# Fitting a minibinder to a chagasin-domain protein

How do you grip a surface where charged groups, hydroxyls and small hydrophobic patches lie side by side? Covering the greasy parts is favorable, but every polar group that loses its water needs a new partner. That is the problem posed by our target, a proteinase inhibitor I42 chagasin domain-containing protein from Silvanigrellales.

Here is the target: MKKLTALATLCLSAPFLLAGCTSSSRTYELPKQADYQGYEIIDGVDKDTVSIEADKGDKIAVVIRDISTTAYSYIEPRYSNSMVTYEGSSKCCTPSSLLMGASGNAVYKFSFLGKGKTTIKIIARHKGESTTANSLDSDKVFTINVEVD

And here is our starting minibinder, 92 residues long: NKYKRKYLRIEKKDGEIDVFLNLNKETGALIFVISYWPKSKKSSPEIMIMLSFPKLNKKELEEAVKEKLEEFEELKKEKKKIMEFVKKFLNQ

The two are predicted to dock like this:
Amino acid sequence: MKKLTALATLCLSAPFLLAGCTSSSRTYELPKQADYQGYEIIDGVDKDTVSIEADKGDKIAVVIRDISTTAYSYIEPRYSNSMVTYEGSSKCCTPSSLLMGASGNAVYKFSFLGKGKTTIKIIARHKGESTTANSLDSDKVFTINVEVD
Amino acid sequence: NKYKRKYLRIEKKDGEIDVFLNLNKETGALIFVISYWPKSKKSSPEIMIMLSFPKLNKKELEEAVKEKLEEFEELKKEKKKIMEFVKKFLNQ
Repeated sequence: MKKLTALATLCLSAPFLLAGCTSSSRTYELPKQADYQGYEIIDGVDKDTVSIEADKGDKIAVVIRDISTTAYSYIEPRYSNSMVTYEGSSKCCTPSSLLMGASGNAVYKFSFLGKGKTTIKIIARHKGESTTANSLDSDKVFTINVEVD
Repeated sequence: NKYKRKYLRIEKKDGEIDVFLNLNKETGALIFVISYWPKSKKSSPEIMIMLSFPKLNKKELEEAVKEKLEEFEELKKEKKKIMEFVKKFLNQ
């Protein structure tokens, strides 16, 4: 099964000689590094999780598919206050075309205070649900696994 | 206050379909969003379609939704329910 190979999945790569040109289906842009000076940009678009290694004091800008135009809203991300500082989020990368079915991305900024392993969760909750519940089975969750050296 | 918003969730054994309609009552602008989430997807959907109209036109919305639903088998199977939801929204 070719599952893990698909990491290079931009179809091109590993499957590049297999896929015969599926690359035209959908494209998106990452934010420009100049807009995030001092941050490492992490591509999480259309993924459910990423794993990163960082040093104390490092900053990341994690890019995910923005689903807040749907029935979901992002609530406060969950993270360990002793290891992580949440520096805010913003929207980016809205397609320049008015093509139907296109969506932009959200960028989440974090920095690291302490050594060790930790997990950050970026949570989108259905707008009809309570905002006070700690977690709901229907939540959409992007997970960032971090090891800070 | 300035928005009319309605949601439809269709739960299936293999996943779910989420439908969202949002009308700006001040400008007449409308957004229709539909997404399909297989159970394996946790953060982004497998299919996500957004139709944006600067001014609501009932016929244009219905035709565009019908056309997009036909493009995907996961959505096409629920076409009747989704179209009933859209029509109910437009008639309120």

The structures are computed, and every verdict on binding comes from those predicted interfaces rather than from measurement.

At the start, the binder's strands lie across the target's Thr70, Ala71 and Tyr72, while a loop containing binder residues 41 to 45 meets the target around Asp48 and Phe142. We compare each new design with the best so far, which I call the working design. Substitutions are always in the binder.

## Arg9Ser and Pro45Phe

A quick pass on Arg9Ser with Pro45Phe: the pair seems to hurt predicted binding badly. Arg9 normally rests against the target's His126, and Pro45 grazes its Ile67. The variant cannot be placed reliably, so we cannot tell whether the shorter strand residue or the bulkier loop is responsible. We keep the starting design.

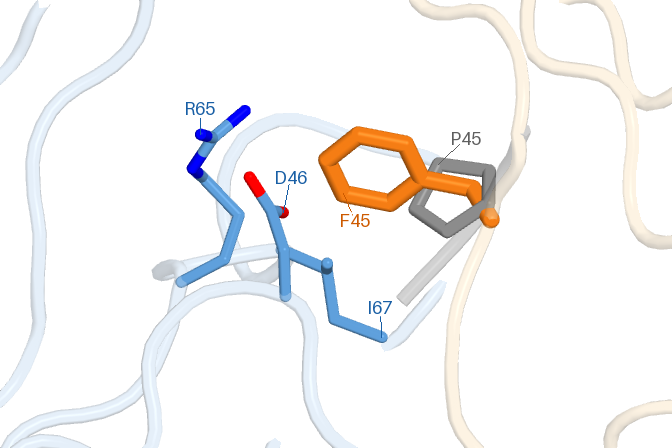
Pro45Phe is overlaid on the earlier pose, with the old side chain gray, the new one orange, and target Asp46, Arg65 and Ile67 blue. Only one of the repeated predictions is pictured each time, with dashes for its possible hydrogen bonds; the discussion ignores those that don't recur across predictions.

## Lys42His and Met50Gly

Seemingly, the Lys42His, Met50Gly variant has lower predicted affinity than the working design. Lys42 uses its backbone to hydrogen-bond with target Asp48 and Val141, while Met50 brushes target Thr69. No dependable pose emerges. Glycine may loosen the fourth strand, but we cannot separate the two substitutions, and both are dropped.

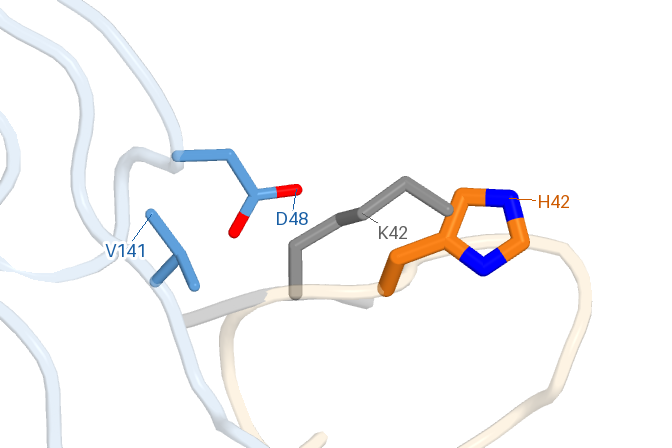
Lys42His is laid onto the earlier pose beside target Asp48 and Val141.

## Phe20Thr, Ser44Gln, Pro45Met and Ile49Gly

Here we examine Phe20Thr, Ser44Gln, Pro45Met and Ile49Gly. Predicted binding is diminished, and we keep none. The design removes a ring that covers target Thr70 and Ala71, alters two lightly engaged loop residues and puts glycine in a strand. Any of these could matter, and the new contacts are uncertain.

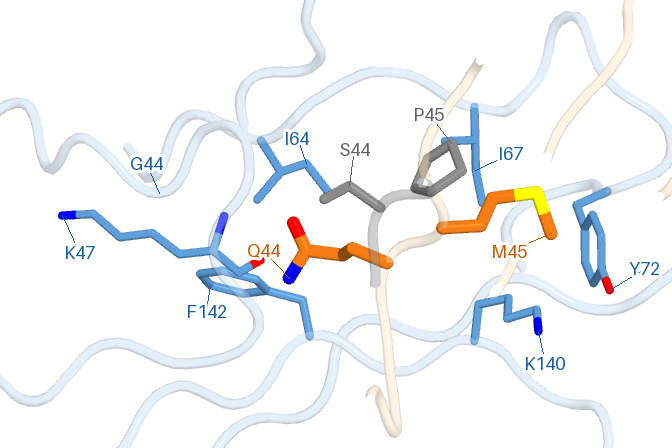
Ser44Gln and Pro45Met appear on the earlier pose near target Lys47, Ile67 and Phe142.

## Ser43Tyr

A quick look at Ser43Tyr: it seems to help modelled binding. In the loop, serine lies against target Asp48 and Phe142. Tyrosine keeps those contacts, reaches the target's Ile64, Ile67, Tyr74, Lys140 and Val141, and hydrogen-bonds to its Tyr74 and the backbone of its Arg65.

A ring tipped with a hydroxyl plausibly suits a greasy recess with polar partners. The binder also shifts, and its Arg9 gains a salt bridge to target Glu129. This becomes the working design.

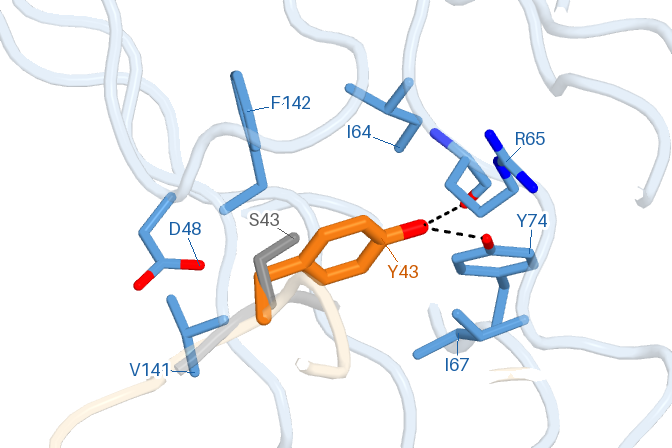
Ser43Tyr is shown among target Asp48, Ile64, Arg65, Tyr74 and Phe142.

## Glu16Asp, Phe20Leu, Tyr43Pro and Ser44Asn

With Glu16Asp, Phe20Leu, Tyr43Pro and Ser44Asn, computed affinity appears far lower than the working design's. There is no trustworthy pose, but proline lacks both tyrosine's hydroxyl and a backbone NH. Aspartate may also fall short of Glu16's partners, target Tyr72 and Lys140. We discard the set.

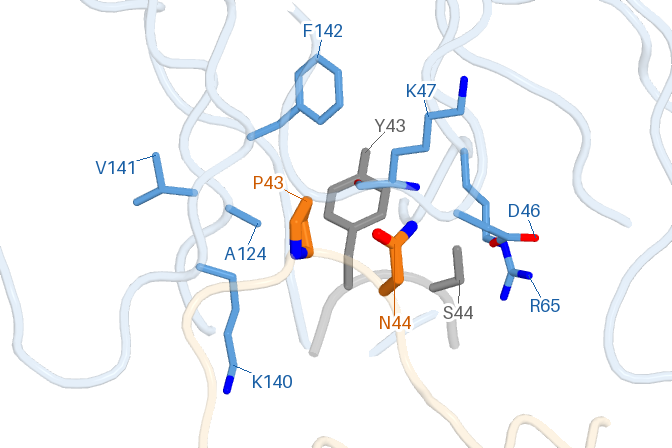
Tyr43Pro and Ser44Asn are shown with target Asp46, Lys47, Arg65 and Phe142.

## Ile49Met

Here Ile49Met is examined alone. Predicted binding is greatly diminished, so isoleucine stays. This fourth-strand residue has no steady target contact, and the variant has no reliable placement, so contacts do not explain the result. Perhaps a beta-branched side chain helps the strand hold its shape.

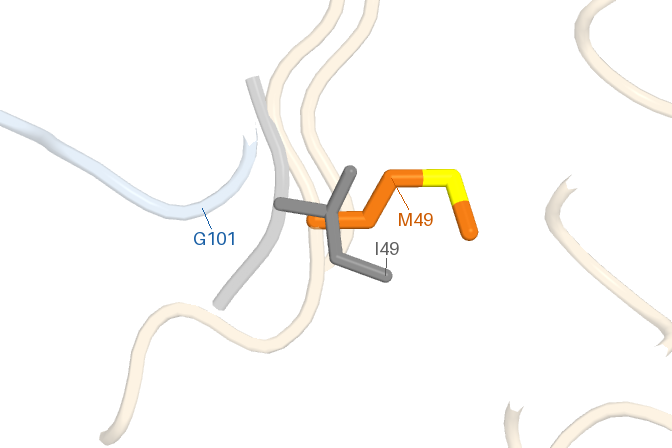
Ile49Met is overlaid on the earlier pose with target Gly101.

## Trp37Asp, Pro45Ser, Met48Gln and Phe53Leu

A quick pass on Trp37Asp, Pro45Ser, Met48Gln and Phe53Leu: they seem to hurt predicted binding severely. In the working design, Trp37 leans on target Tyr72 and Lys140, Pro45 on target Ile67, and Met48 on target Thr70 and Ser103. Making all three polar probably sacrifices packing, although no clear pose confirms this. None is retained.

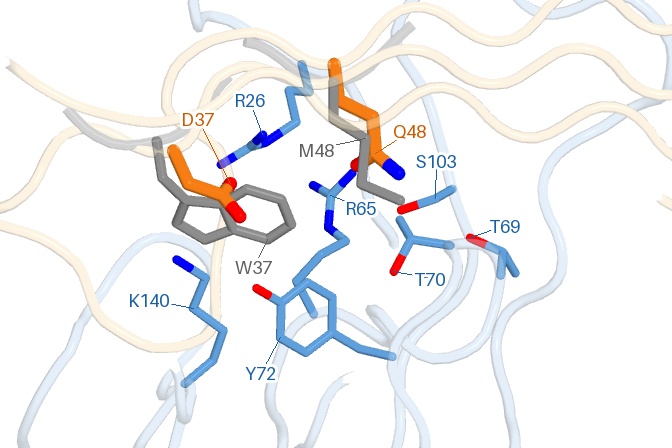
Met48Gln and Trp37Asp appear on the earlier pose with target Thr70, Tyr72, Ser103 and Lys140.

## Asp18Trp and Tyr43Leu

Seemingly, the Asp18Trp, Tyr43Leu variant's predicted affinity is far below the working design's. Asp18 hydrogen-bonds to the backbone of target Ala71, where tryptophan would add considerable bulk. Leucine is greasy but cannot replace Tyr43's side-chain hydrogen bonds. The new arrangement is unresolved, and we leave both behind.

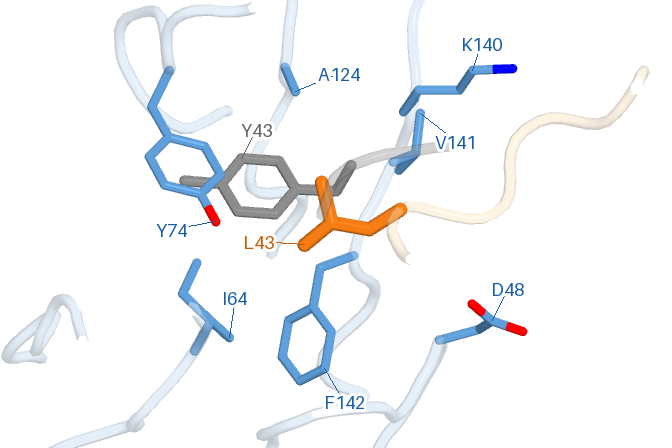
Tyr43Leu is shown with target Asp48, Ile64, Tyr74 and Phe142.

## Glu16Asp and Tyr43Val

Here we examine Glu16Asp with Tyr43Val. Modelled binding is sharply diminished, and the working design stands. Without a credible pose, we can only infer that the shorter acid strains the salt bridge to target Lys140, or that valine gives up too much around target Arg65 and Tyr74.

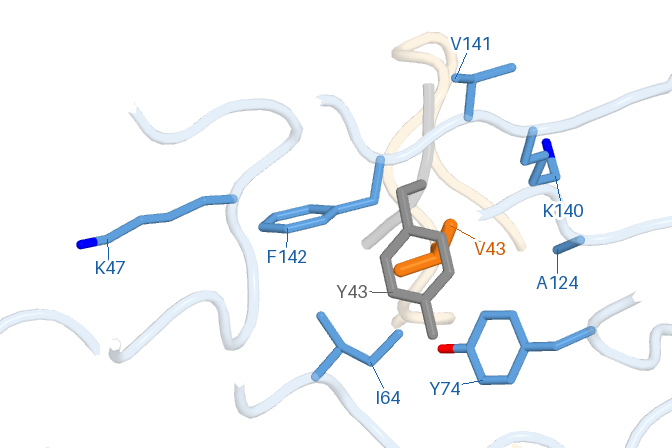
Tyr43Val is shown with target Ile64, Tyr74, Lys140 and Phe142.

## Arg9Lys, Tyr43Glu, Met50Arg and Phe72Arg

A quick look at Arg9Lys, Tyr43Glu, Met50Arg and Phe72Arg: they seem to hurt computed binding greatly. Charges replace Tyr43, among largely hydrophobic neighbors, and Met50, which lies on target Thr69. Burying them could be costly, and lysine may not reproduce Arg9's fit at target His126. The placement is uncertain, and all four are dropped.

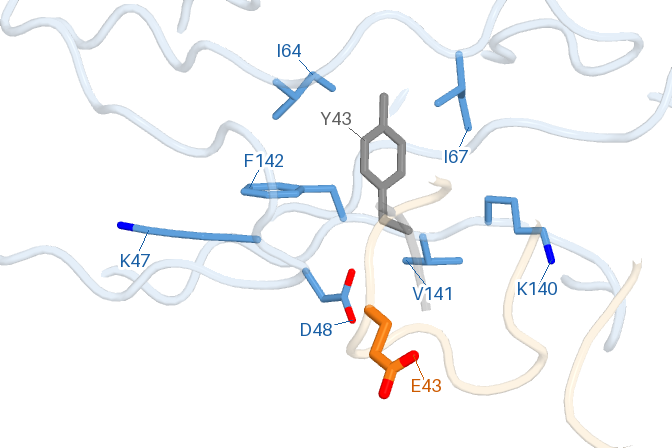
Tyr43Glu is laid onto the earlier pose near target Asp48, Ile64, Ile67 and Phe142.

## Lys41Tyr, Lys42Asp, Glu46Tyr and Phe53Tyr

For Lys41Tyr, Lys42Asp, Glu46Tyr and Phe53Tyr, predicted affinity looks much lower than the working design's. Of the original residues, only Lys42 is firmly engaged, and an aspartate there might repel target Asp48. With no reliable pose, that remains a guess. We carry nothing forward.

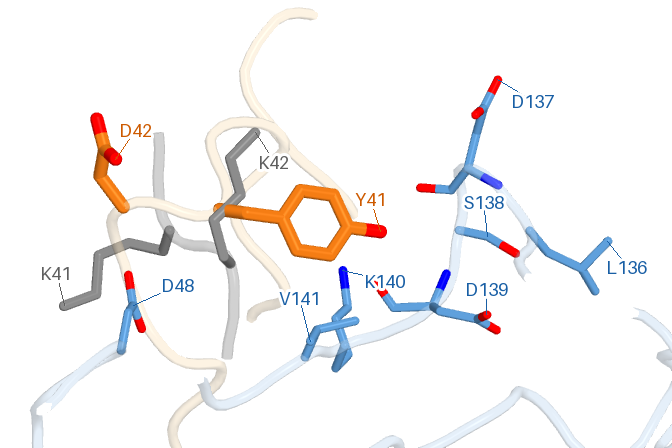
Lys42Asp and Lys41Tyr appear on the earlier pose with target Asp48, Asp139 and Val141.

## Phe20Gly, Lys41Arg, Pro45Lys and Ser52Asn

Here Phe20Gly, Lys41Arg, Pro45Lys and Ser52Asn are examined. Expected binding is strongly diminished, so we set them aside. The design removes the rings of Phe20 and Pro45, which touch target Thr70 and Ile67 respectively. Strand and loop may both become floppier, though the resulting contacts are unknown.

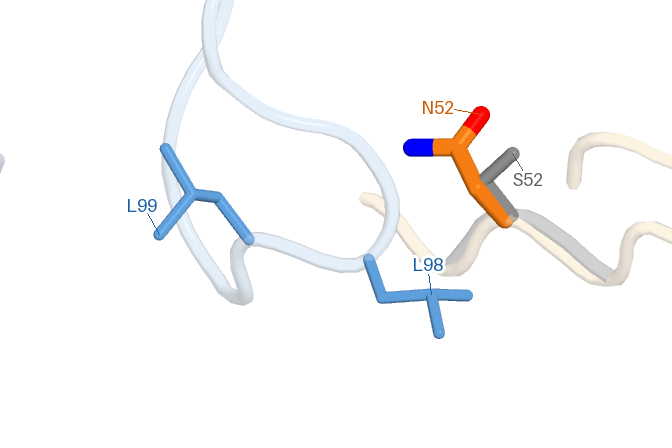
Ser52Asn is overlaid on the earlier pose with target Leu98 and Leu99.

## Asp18Ser and Ser52Leu

A quick pass on Asp18Ser with Ser52Leu: the pair seems to help predicted binding. Position 18 loses its hydrogen bond to target Ala71, and position 52 has no steady contact before or after. The pose shifts, returning binder Tyr7 to target Lys127, but the contacts offer little explanation. Both substitutions enter the working design.

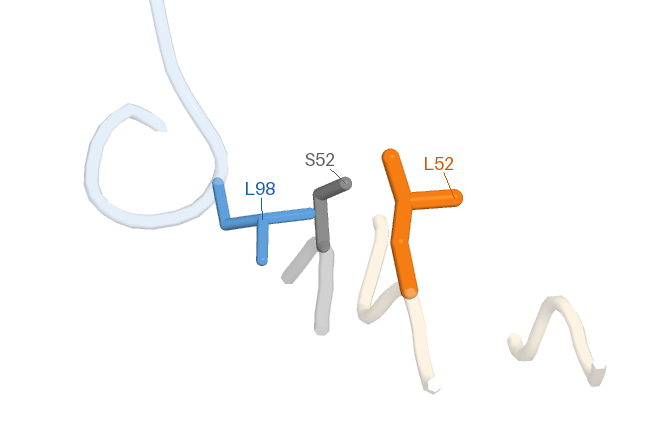
Ser52Leu is shown with target Leu98.

## Phe20Leu, Lys41Arg, Lys42Pro and Tyr43Ser

Seemingly, the variant with Phe20Leu, Lys41Arg, Lys42Pro and Tyr43Ser has higher predicted affinity than the working design. Arg41 forms a salt bridge with target Asp46, which lysine only grazes. Pro42 stays against target Asp48 but loses lysine's backbone hydrogen bonds. Ser43 gives up tyrosine's reach, yet hydrogen-bonds to the target's Asp48 and Lys47 backbone.

Leu20 only skims the patch that phenylalanine covers, while the shifted pose brings binder Ser35 and Trp37 onto target Thr70. A stiffer loop with good polar partners may compensate for the lost aromatic rings, but credit belongs to the whole set. We adopt all four.

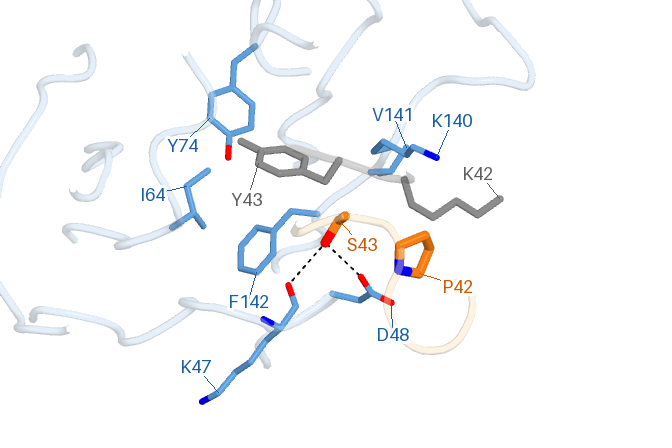
Tyr43Ser and Lys42Pro are shown with target Lys47, Asp48, Val141 and Phe142.

## Val33Met, Glu46Tyr, Glu60Phe and Lys68Thr

Here we examine Val33Met, Glu46Tyr, Glu60Phe and Lys68Thr. Predicted binding is essentially unaffected. Met33 extends valine's contact with target Thr70 to target Thr69, while the other three positions make little or no contact. Binder Arg9 loses its salt bridge as the pose moves, possibly offsetting that gain. The working design stays.

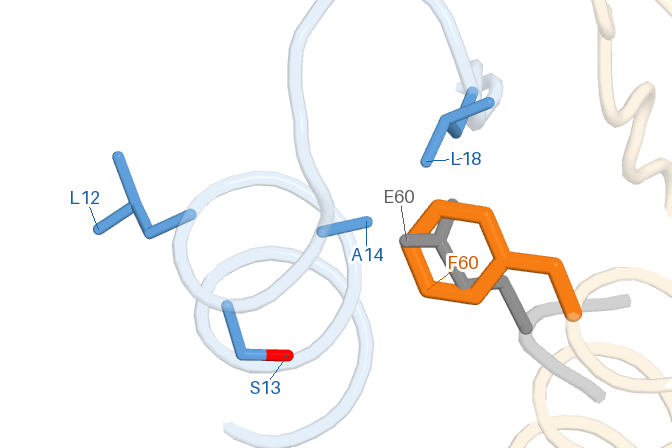
Glu60Phe is shown with target Leu12, Ser13, Ala14 and Leu18.

## Arg9Leu, Glu46Asp, Met48Trp and Ile49Ser

A quick look at Arg9Leu, Glu46Asp, Met48Trp and Ile49Ser: they seem to hurt modelled binding badly. Leu9 still touches target His126 but loses arginine's hydrogen bond and salt bridge. The binder's new Asp46 sits near the target's own Asp46, probably repelling it. Trp48 meets target Thr22 instead of Thr70, and the sensitive Ile49 is gone. We keep none.

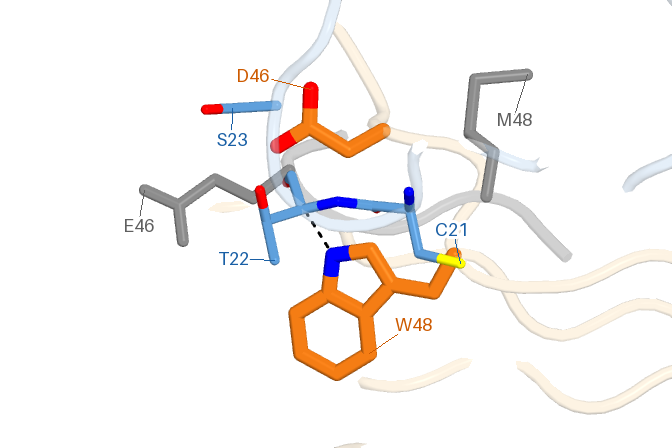
Met48Trp and Glu46Asp appear with target Cys21, Thr22 and Ser23, with the old binder laid onto the new pose.

## Ser43Trp, Met50Val, Lys55Pro and Glu73Asp

With Ser43Trp, Met50Val, Lys55Pro and Glu73Asp, computed affinity appears far lower than the working design's. Tryptophan may crowd the loop where Ser43 bonds to target Asp48, and valine may not reach target Thr69. The other two positions lack steady contacts to lose. No convincing pose settles the matter, and we drop the set.

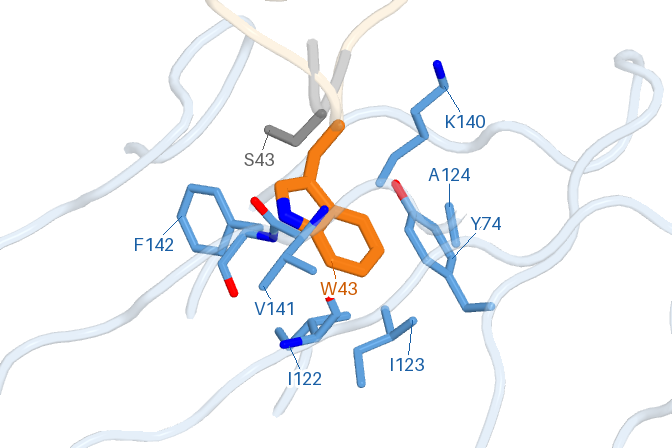
Ser43Trp is overlaid on the earlier pose among target Tyr74, Ala124, Lys140 and Phe142.

## Ser18Asp, Ala64Gly, Phe72His and Glu74Ile

Here Ser18Asp, Ala64Gly, Phe72His and Glu74Ile are examined. Predicted binding is about unchanged. Asp18 settles against target Tyr72, which serine only brushes, and the other three make no steady contact. Binder Arg9 gains a hydrogen bond to that tyrosine but loses its packing on target His126 and its salt bridge. These exchanges may roughly cancel, and the working design remains.

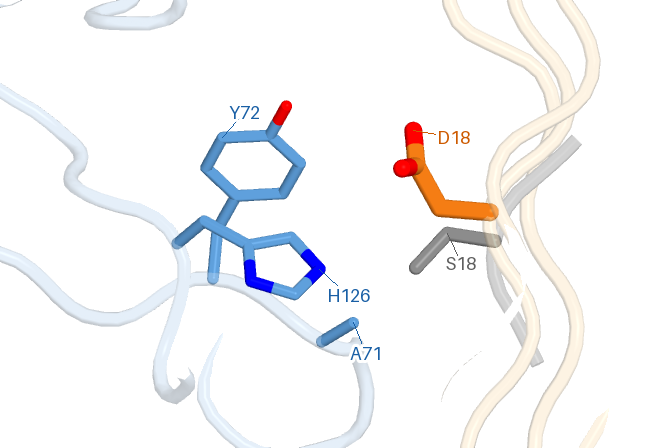
Ser18Asp is shown with target Ala71, Tyr72 and His126.

## What this target asks of a binder

The best design overall carries Asp18Ser, Phe20Leu, Lys41Arg, Lys42Pro and Ser52Leu, and its predicted binding is far better than at the start.

Here is its sequence: NKYKRKYLRIEKKDGEISVLLNLNKETGALIFVISYWPKSRPSSPEIMIMLLFPKLNKKELEEAVKEKLEEFEELKKEKKKIMEFVKKFLNQ

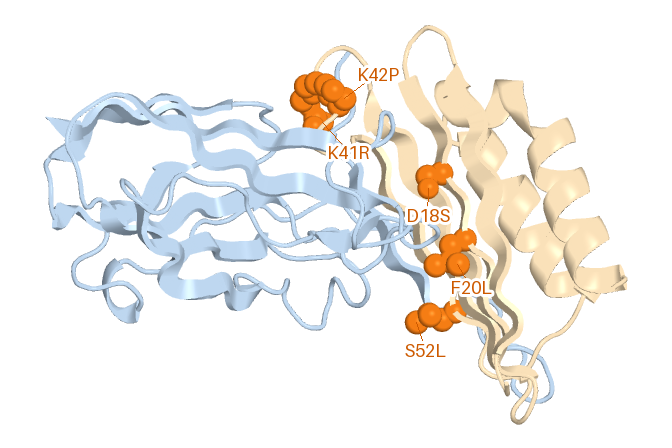
The whole complex shows the target in pale blue and the binder in pale orange, with side chains that differ from the start as orange spheres.

So what do the predictions favor? In the binder's loop, they favor Arg41 facing target Asp46, Pro42 against target Asp48, and Pro45 against target Ile67. At position 43, tyrosine beats serine in the original setting, yet serine serves in the best combination. Both carry a hydroxyl. Designs with proline, leucine, valine, glutamate or tryptophan there fare much worse, though always alongside other substitutions.

Across the binder's strands, the predictions favor hydrophobic packing: Val33, Trp37, Met48 and Met50 cover the target's Ile67, Thr69 and Thr70, and Tyr7 lies on its Ala71 and His126. Long charged side chains supply polar partners, with Glu16 reaching target Tyr72 and Lys140, and Arg9 reaching target His126 and Glu129, although that last salt bridge disappears in designs that fare about as well.

Finally, the predictions argue against placing acids beside the target's aspartates, making the packing residues polar, or putting glycine in the strands. They also favor leaving the binder's Ile49 alone, because even a residue with no steady target contact can matter greatly.